Researcher: This site asks a binder to cover exposed leucines and a tyrosine while satisfying the acidic side chains around them, which are costly to bury without partners. The target is a heavy metal-responsive transcriptional regulator from an unclassified Synechococcus, and the binder is a nanobody, numbered sequentially along its chain.

Target sequence: MKIGALAGRSGLPVKTLRYYEDLGLLPAVGRSEGGYRLFGEESLRRLEFIRRLKSLGLTLDDIQECLAVHDAGELPCVDIQRQLQRQIDLVDERLRELRLFRRELQSLLQNWQSDPAPNTAVICPNLNV

Starting nanobody: QVQLVESGGGLVQPGRSLRLSCAASGYDLSEYITAWYRQAPGKQRELVASISSRGRTNYADSVKGRFTISRDNGKNTVYLQMNSLKPEDTAVYYCNVDDPDYWGQGTQVTVSS

This is the structural model for those sequences.
Amino acid sequence: MKIGALAGRSGLPVKTLRYYEDLGLLPAVGRSEGGYRLFGEESLRRLEFIRRLKSLGLTLDDIQECLAVHDAGELPCVDIQRQLQRQIDLVDERLRELRLFRRELQSLLQNWQSDPAPNTAVICPNLNV
Amino acid sequence: QVQLVESGGGLVQPGRSLRLSCAASGYDLSEYITAWYRQAPGKQRELVASISSRGRTNYADSVKGRFTISRDNGKNTVYLQMNSLKPEDTAVYYCNVDDPDYWGQGTQVTVSS
């Protein structure tokens, strides 16, 4: 199928498909007599693989490595597992940071005065700024 | 804030060389595919070269043997060495990292007598 039909079936813009082809993530399987790039059912499987891993936070570089393992006739599952664990670790660090920030906000409100004494050196006496 | 800064463009005579640089803030370029694209007046943007995190390179047929993409992880910079420049290489050159929707401002390369 031509790239326009592939875009229609994958739900991805033509520019995105060209970009993936440029980077070697989406090889054409041949060319038509008019010189147009042709794609097949394997192309759709690769695009679903790319879409899924991107939704899990993997970069195109990570996905390229996974597809290289697949193209060598091997399963990329160990590599994906490692990348998913990295995503979990990043999420856990974000959660820790958000919990600390939430505690900071609560601490500021602990002794908040709704009618504080004016201080011309600051805009908000409760924040001392 | 993430920014890509291309530099090293200019006006050069045919047969001369230029080296383009792509520096990033907020990215570690060693973890991403970095690519050089170019766009000549009235033409579509086209891939020139790419380099992966593992150093795998890819080149457009029109530049093979003349251009070399490389990365210096210590400087967080990707380079495009352009040798034997031709008038056909005249374009705005863009650095791109992992996203078809995010492009730098580009650097102009003009090859002319």

Modeller: Every structure and every effect on binding here comes from computation, not from experiment.

Researcher: In the binder's CDR3, Asn96 lies against the target's Tyr19 and hydrogen-bonds to it. Does Asn96Asp improve binding?

Modeller: No, predicted binding is far worse, and the nanobody has no reliable placement. Aspartate is almost the same shape as asparagine, so the likely problem is its charge, which is hard to strip of water beside an aromatic ring.

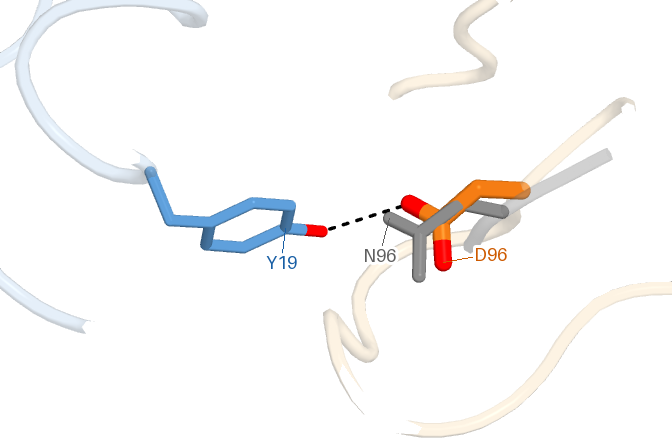
Asn96Asp beside target Tyr19, with the old side chain gray, the new one orange and target residues blue. In every panel, a dashed line is a polar contact in that particular model; some don't hold up in repeat predictions, and the text doesn't count them.

Researcher: Ser53 in CDR2 hydrogen-bonds to the target's Asp61 through both backbone and side chain. Does Ser53Ile make the binder less effective?

Modeller: Yes, much less effective in the prediction, with no dependable binding geometry. Isoleucine has no hydroxyl to offer the aspartate, and its branched bulk may also prevent the close approach that the backbone bond needs.

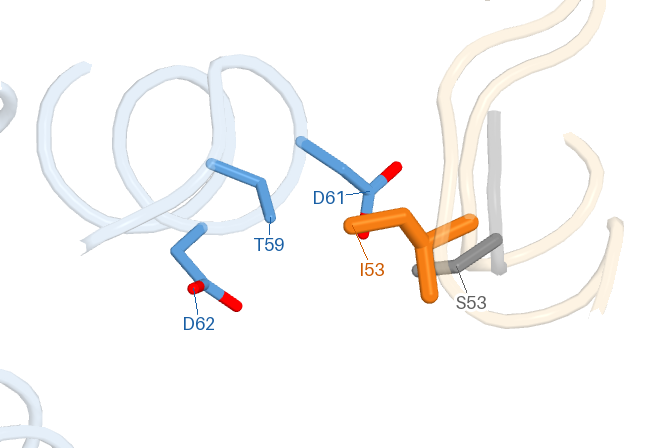
Ser53Ile laid onto the earlier design's pose, with target Thr59, Asp61 and Asp62.

Researcher: Asn58, also in CDR2, hydrogen-bonds to the backbone of the target's Asp22. Does Asn58Arg compromise binding relative to the starting design?

Modeller: No, it is a predicted improvement, and this becomes the best design so far. Arginine keeps that bond and also rests against the target's Leu23 and Gly24. Its long chain probably lets it cover the end of this helix while still donating a hydrogen bond.

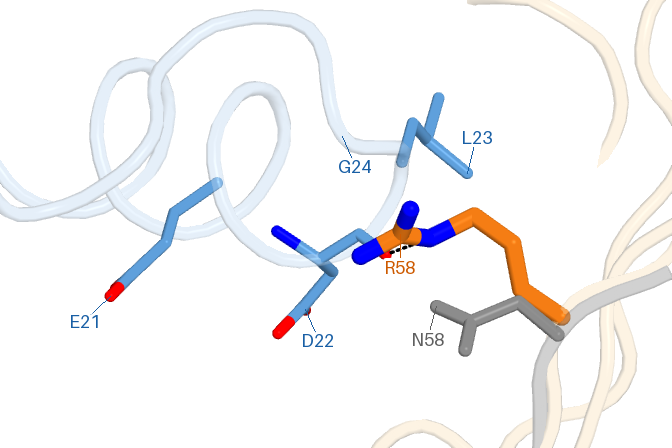
Asn58Arg with target Glu21, Asp22, Leu23 and Gly24.

Researcher: With Arg58 now spanning the target's Asp22, Leu23 and Gly24, is the nanobody a worse binder after Arg58Tyr?

Modeller: Yes, it is expected to bind far worse. Tyrosine makes no lasting contact with the target. A rigid ring apparently cannot reach the backbone as asparagine and arginine do, so Arg58 stays.

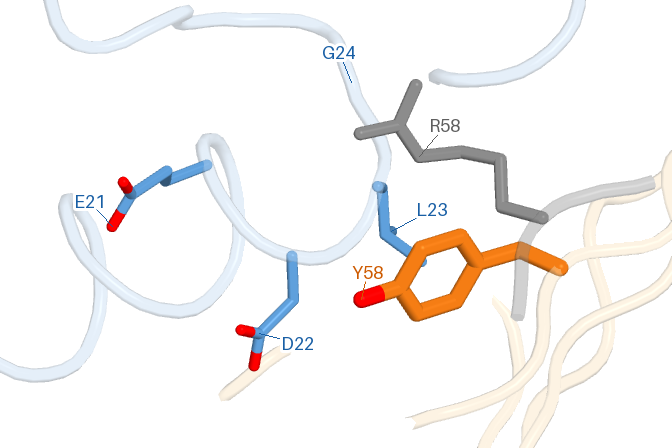
Arg58Tyr with target Glu21, Asp22, Leu23 and Gly24.

Researcher: The binder's Asn96 still touches and hydrogen-bonds to the target's Tyr19. With Arg58 present, would it bind better or worse after Asn96Asp?

Modeller: Far worse, according to the prediction. This time aspartate keeps both the bond and the contact with Tyr19, so the contacts don't explain the loss. The cost of partly burying a charge remains a plausible cause.

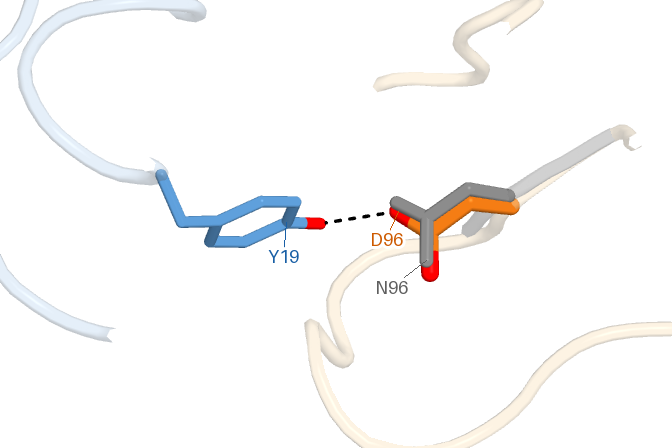
Asn96Asp with target Tyr19.

Researcher: Tyr32 in CDR1 leans on the target's Thr59. Does Tyr32Arg improve binding?

Modeller: No, it is computed to be roughly neutral and is not kept. Arginine leans on Thr59 too, which suggests that this contact has no particular need for an aromatic ring.

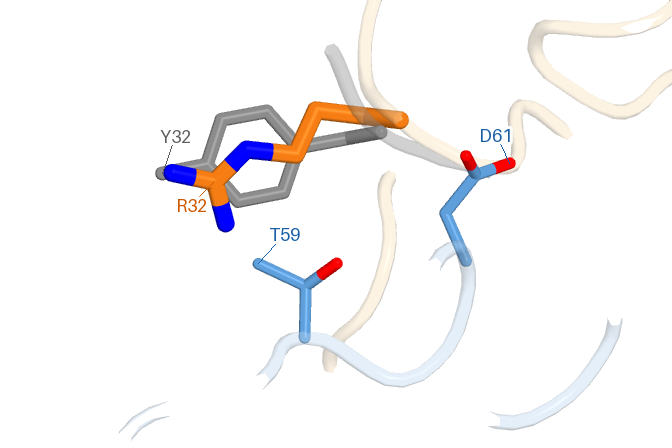
Tyr32Arg with target Thr59 and Asp61.

Researcher: Asp99 in CDR3 uses its backbone to hydrogen-bond to the target's Tyr19. Does Asp99Met render the binder less effective?

Modeller: Yes, it is modelled as less effective. Methionine only grazes Tyr19, and the bond is gone. Because that bond comes from the backbone, aspartate may help indirectly, by holding the loop in a suitable shape.

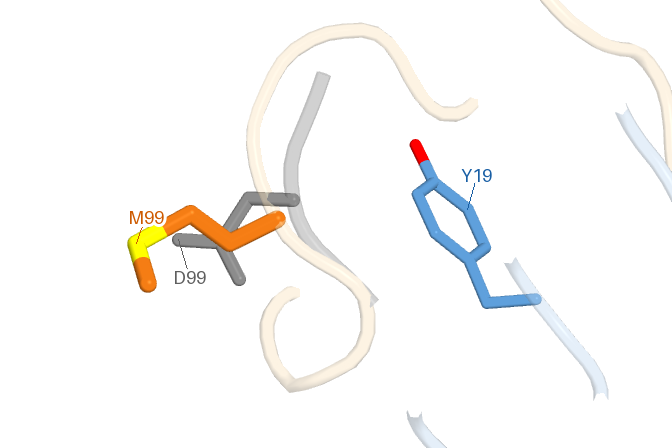
Asp99Met with target Tyr19.

Researcher: Ser50 in CDR2 just brushes the target's Leu23, while Asp101 in CDR3 forms a salt bridge with the target's Lys15. Do Ser50Ile and Asp101Ser together compromise binding relative to the best design so far?

Modeller: Yes, severely in the prediction, which offers no trustworthy arrangement of the complex. Isoleucine could crowd the interface, and serine gives up the charge that pairs with Lys15, but this design cannot separate the two effects.

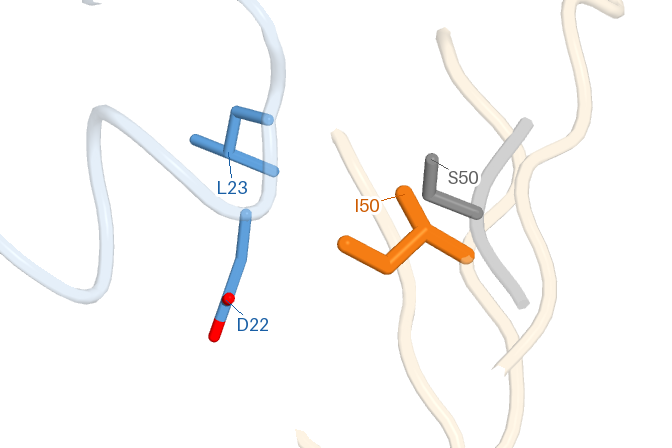
Ser50Ile with target Asp22 and Leu23.

Researcher: In CDR1, Glu31 makes only glancing contact with the target's Thr59 and Asp61, and Tyr32 sits against Thr59. Is this a worse binder after Glu31Gly and Tyr32Arg?

Modeller: No, it is predicted to bind better, and both mutations carry forward. The contacts hardly change, so they don't account for the gain. Tyr32Arg alone is neutral, which points to Glu31Gly or to the combination. Removing a negative charge near Asp61 may ease repulsion, and glycine may let the loop settle more comfortably.

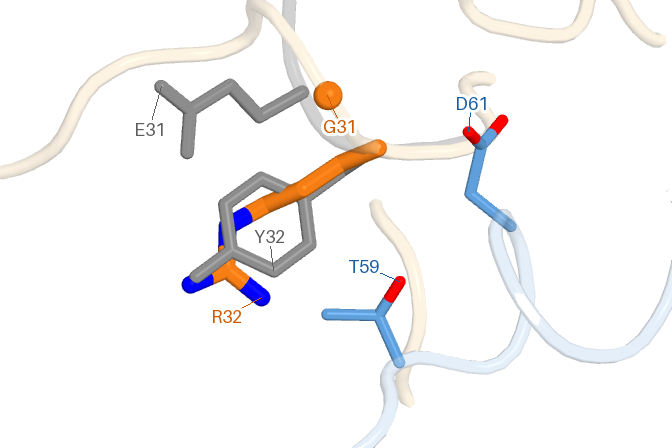
Tyr32Arg and Glu31Gly with target Thr59 and Asp61.

Researcher: The binder's Arg58 holds the target's Asp22 backbone, Leu23 and Gly24, and its Asn96 bonds to the target's Tyr19. Would it bind better or worse after Arg58Tyr with Asn96Val?

Modeller: Much worse, as modelled, and its position on the target becomes uncertain. Arg58Tyr is already damaging alone in an earlier design, so valine's share is unknown, although its side chain cannot hydrogen-bond to Tyr19.

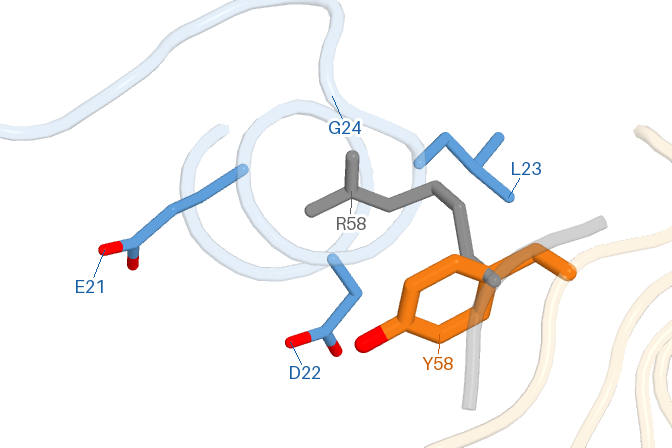
Arg58Tyr with target Glu21, Asp22, Leu23 and Gly24.

Researcher: Pro100 in CDR3 rests against the target's Tyr19. Does Pro100Ser improve binding?

Modeller: No, it makes predicted binding worse. Serine has no consistent target contact, and a new contact between the binder's Arg56 and the target's Gln64 does not make up the difference. Proline probably supplies both a nonpolar face for the tyrosine and stiffness for the loop.

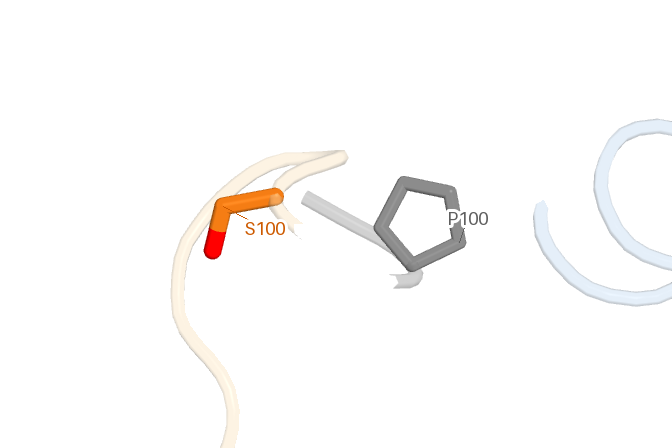
Pro100Ser, with the old binder laid onto the new pose.

Researcher: The binder's Ser50 only skims the target's Leu23. Does Ser50Ala make it less effective?

Modeller: No, it is expected to be about equally effective, and serine stays. Alanine skims Leu23 as well, while the binder's Arg58 loses its contact with the target's Gly24. Neither that contact nor the serine hydroxyl seems essential.

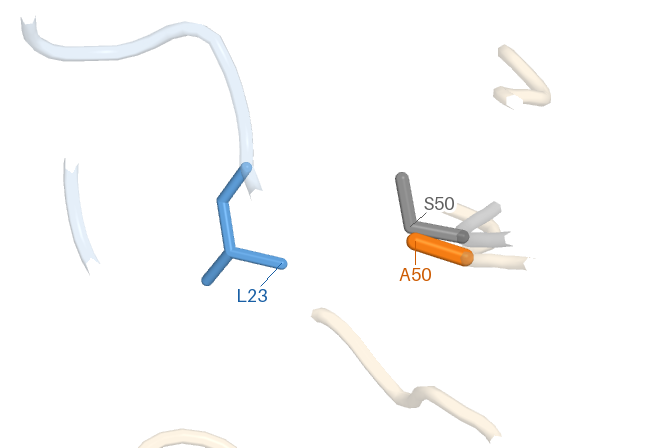
Ser50Ala with target Leu23.

Researcher: Take that same Ser50 near the target's Leu23, and the binder's Asn96, bonded to the target's Tyr19. Do Ser50Arg and Asn96Leu compromise binding?

Modeller: Yes, the computed loss is large, and no convincing bound position emerges. Arginine may be too big for a place that accepts serine or alanine, and leucine cannot replace asparagine's hydrogen bond. Either or both could be responsible.

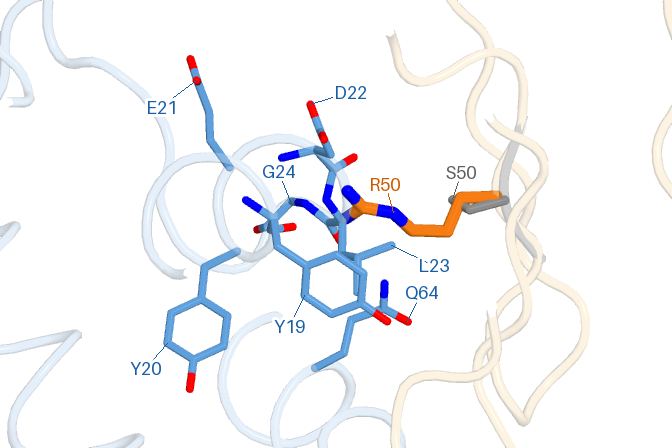
Ser50Arg laid onto the earlier design's pose, with target Tyr19, Tyr20, Glu21, Asp22, Leu23, Gly24 and Gln64.

Researcher: The amide of the binder's Asn96 touches and bonds to the target's Tyr19. Is the nanobody a worse binder after Asn96Gln than the best design so far?

Modeller: Yes, it is predicted to bind worse. Glutamine keeps both interactions, and the binder's Arg56 gains contact with the target's Gln64, but the binder's Asp99 loses its backbone bond to Tyr19. The extra methylene may disturb how the loop fits around the tyrosine.

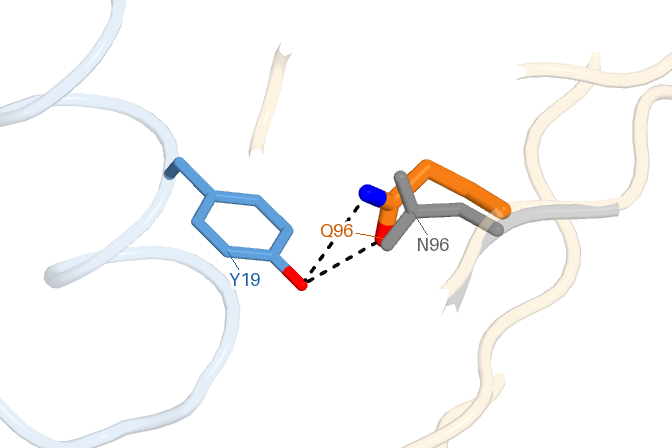
Asn96Gln with target Tyr19.

Researcher: Asp98 in CDR3 bonds through its backbone to the target's Tyr19, and also hydrogen-bonds to the backbone of the target's Asp61. Would binding be better or worse after Asp98Glu?

Modeller: Better, by the prediction, making this the best design so far. Glutamate keeps the Tyr19 bond, lies along the target's Thr59 and Leu60, and bonds to the backbones of both Leu60 and Asp61. Its added reach probably seats the carboxylate better at the start of that helix, where backbone NH groups lack partners.

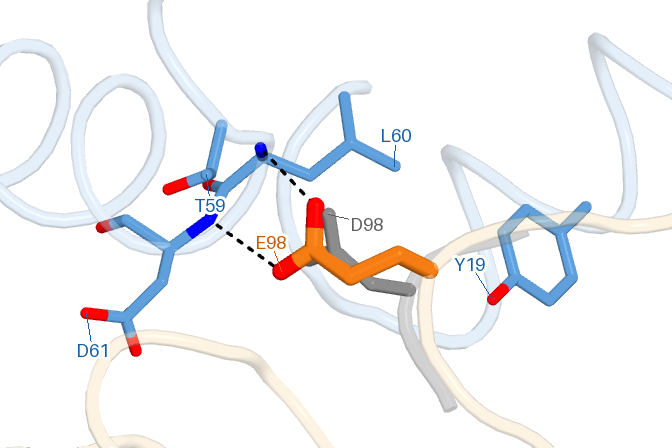
Asp98Glu with target Tyr19, Thr59, Leu60 and Asp61.

Researcher: Glu98 thus links the target's Tyr19 to that helix, while Arg56 in CDR2 now touches the target's Gln64 and forms a salt bridge with its Glu65. Do Arg56Gln and Glu98Gln improve binding?

Modeller: No, modelled binding is far worse. Gln56 loses the salt bridge and scarcely reaches Gln64. Gln98 bonds to Tyr19 and contacts both it and Leu60, but no longer bonds to the helix backbone. Both lost charges could matter, and neither mutation can be blamed alone.

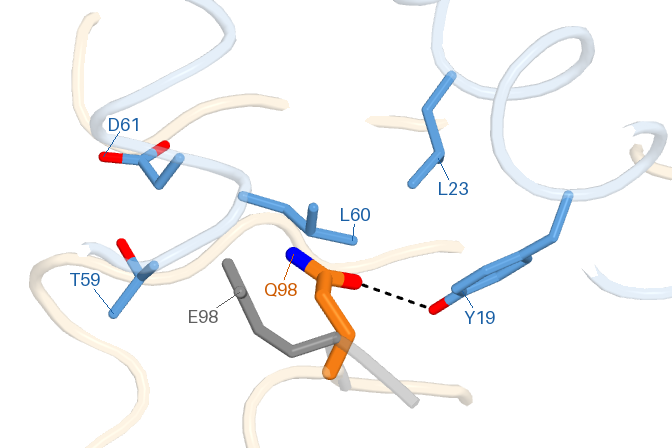
Glu98Gln with target Tyr19, Leu23, Thr59, Leu60 and Asp61.

Researcher: The backbone of the binder's Gly31 now hydrogen-bonds to the target's Thr59. Arg54 in CDR2 forms a salt bridge with the target's Glu65 but sits near its Arg82. Do Gly31Asn and Arg54His render the binder less effective?

Modeller: No, predicted binding is about the same, and neither is adopted. Asn31 keeps the backbone bond, so glycine seems not to be required. His54 touches Glu65 without the salt bridge, a loss perhaps offset by less repulsion from Arg82, though the two mutations could also mask each other.

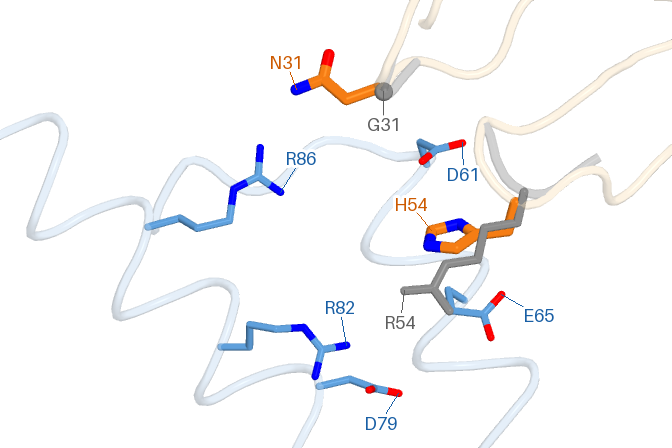
Arg54His and Gly31Asn with target Asp61, Glu65, Asp79, Arg82 and Arg86.

Researcher: Which design is best overall?

Modeller: The one carrying Glu31Gly, Tyr32Arg, Asn58Arg and Asp98Glu. It is predicted to bind far better than the starting nanobody, with a confidently modelled interface.

Its sequence is: QVQLVESGGGLVQPGRSLRLSCAASGYDLSGRITAWYRQAPGKQRELVASISSRGRTRYADSVKGRFTISRDNGKNTVYLQMNSLKPEDTAVYYCNVEDPDYWGQGTQVTVSS

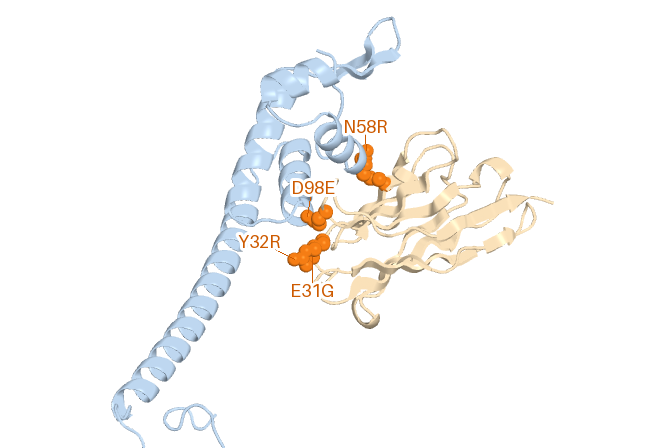
The whole final complex, with the target pale blue, the binder pale orange and the side chains that differ from the start as orange spheres.

Researcher: What does this target want from a binder?

Modeller: The predictions favor a close fit around the target's Tyr19, made by a short neutral amide at binder position 96, proline at 100, and the backbones of Glu98 and Asp99. They favor acids that have a partner, with Glu98 reaching the target's Leu60 and Asp61 backbone and Asp101 meeting its Lys15. At binder position 31, near Asp61, an uncharged residue seems preferable.

In CDR2 they favor a small hydrogen-bond donor at 53 for the target's Asp61, and a long, flexible one at 58 for the Asp22 backbone. The binder's Arg54 and Arg56 pair with the target's Glu65, though Arg54 looks replaceable. Its Ile33 covers the target's Leu23 and Leu60, and its framework Tyr37 and Leu47 meet Asp22, but no mutation tests these.

The predictions argue against negative charge or extra length at binder position 96, a branched hydrophobe at 53, tyrosine at 58, methionine at 99 and serine at 100. On the weaker evidence of paired mutations, they also favor keeping position 50 small and preserving the charges at 56, 98 and 101.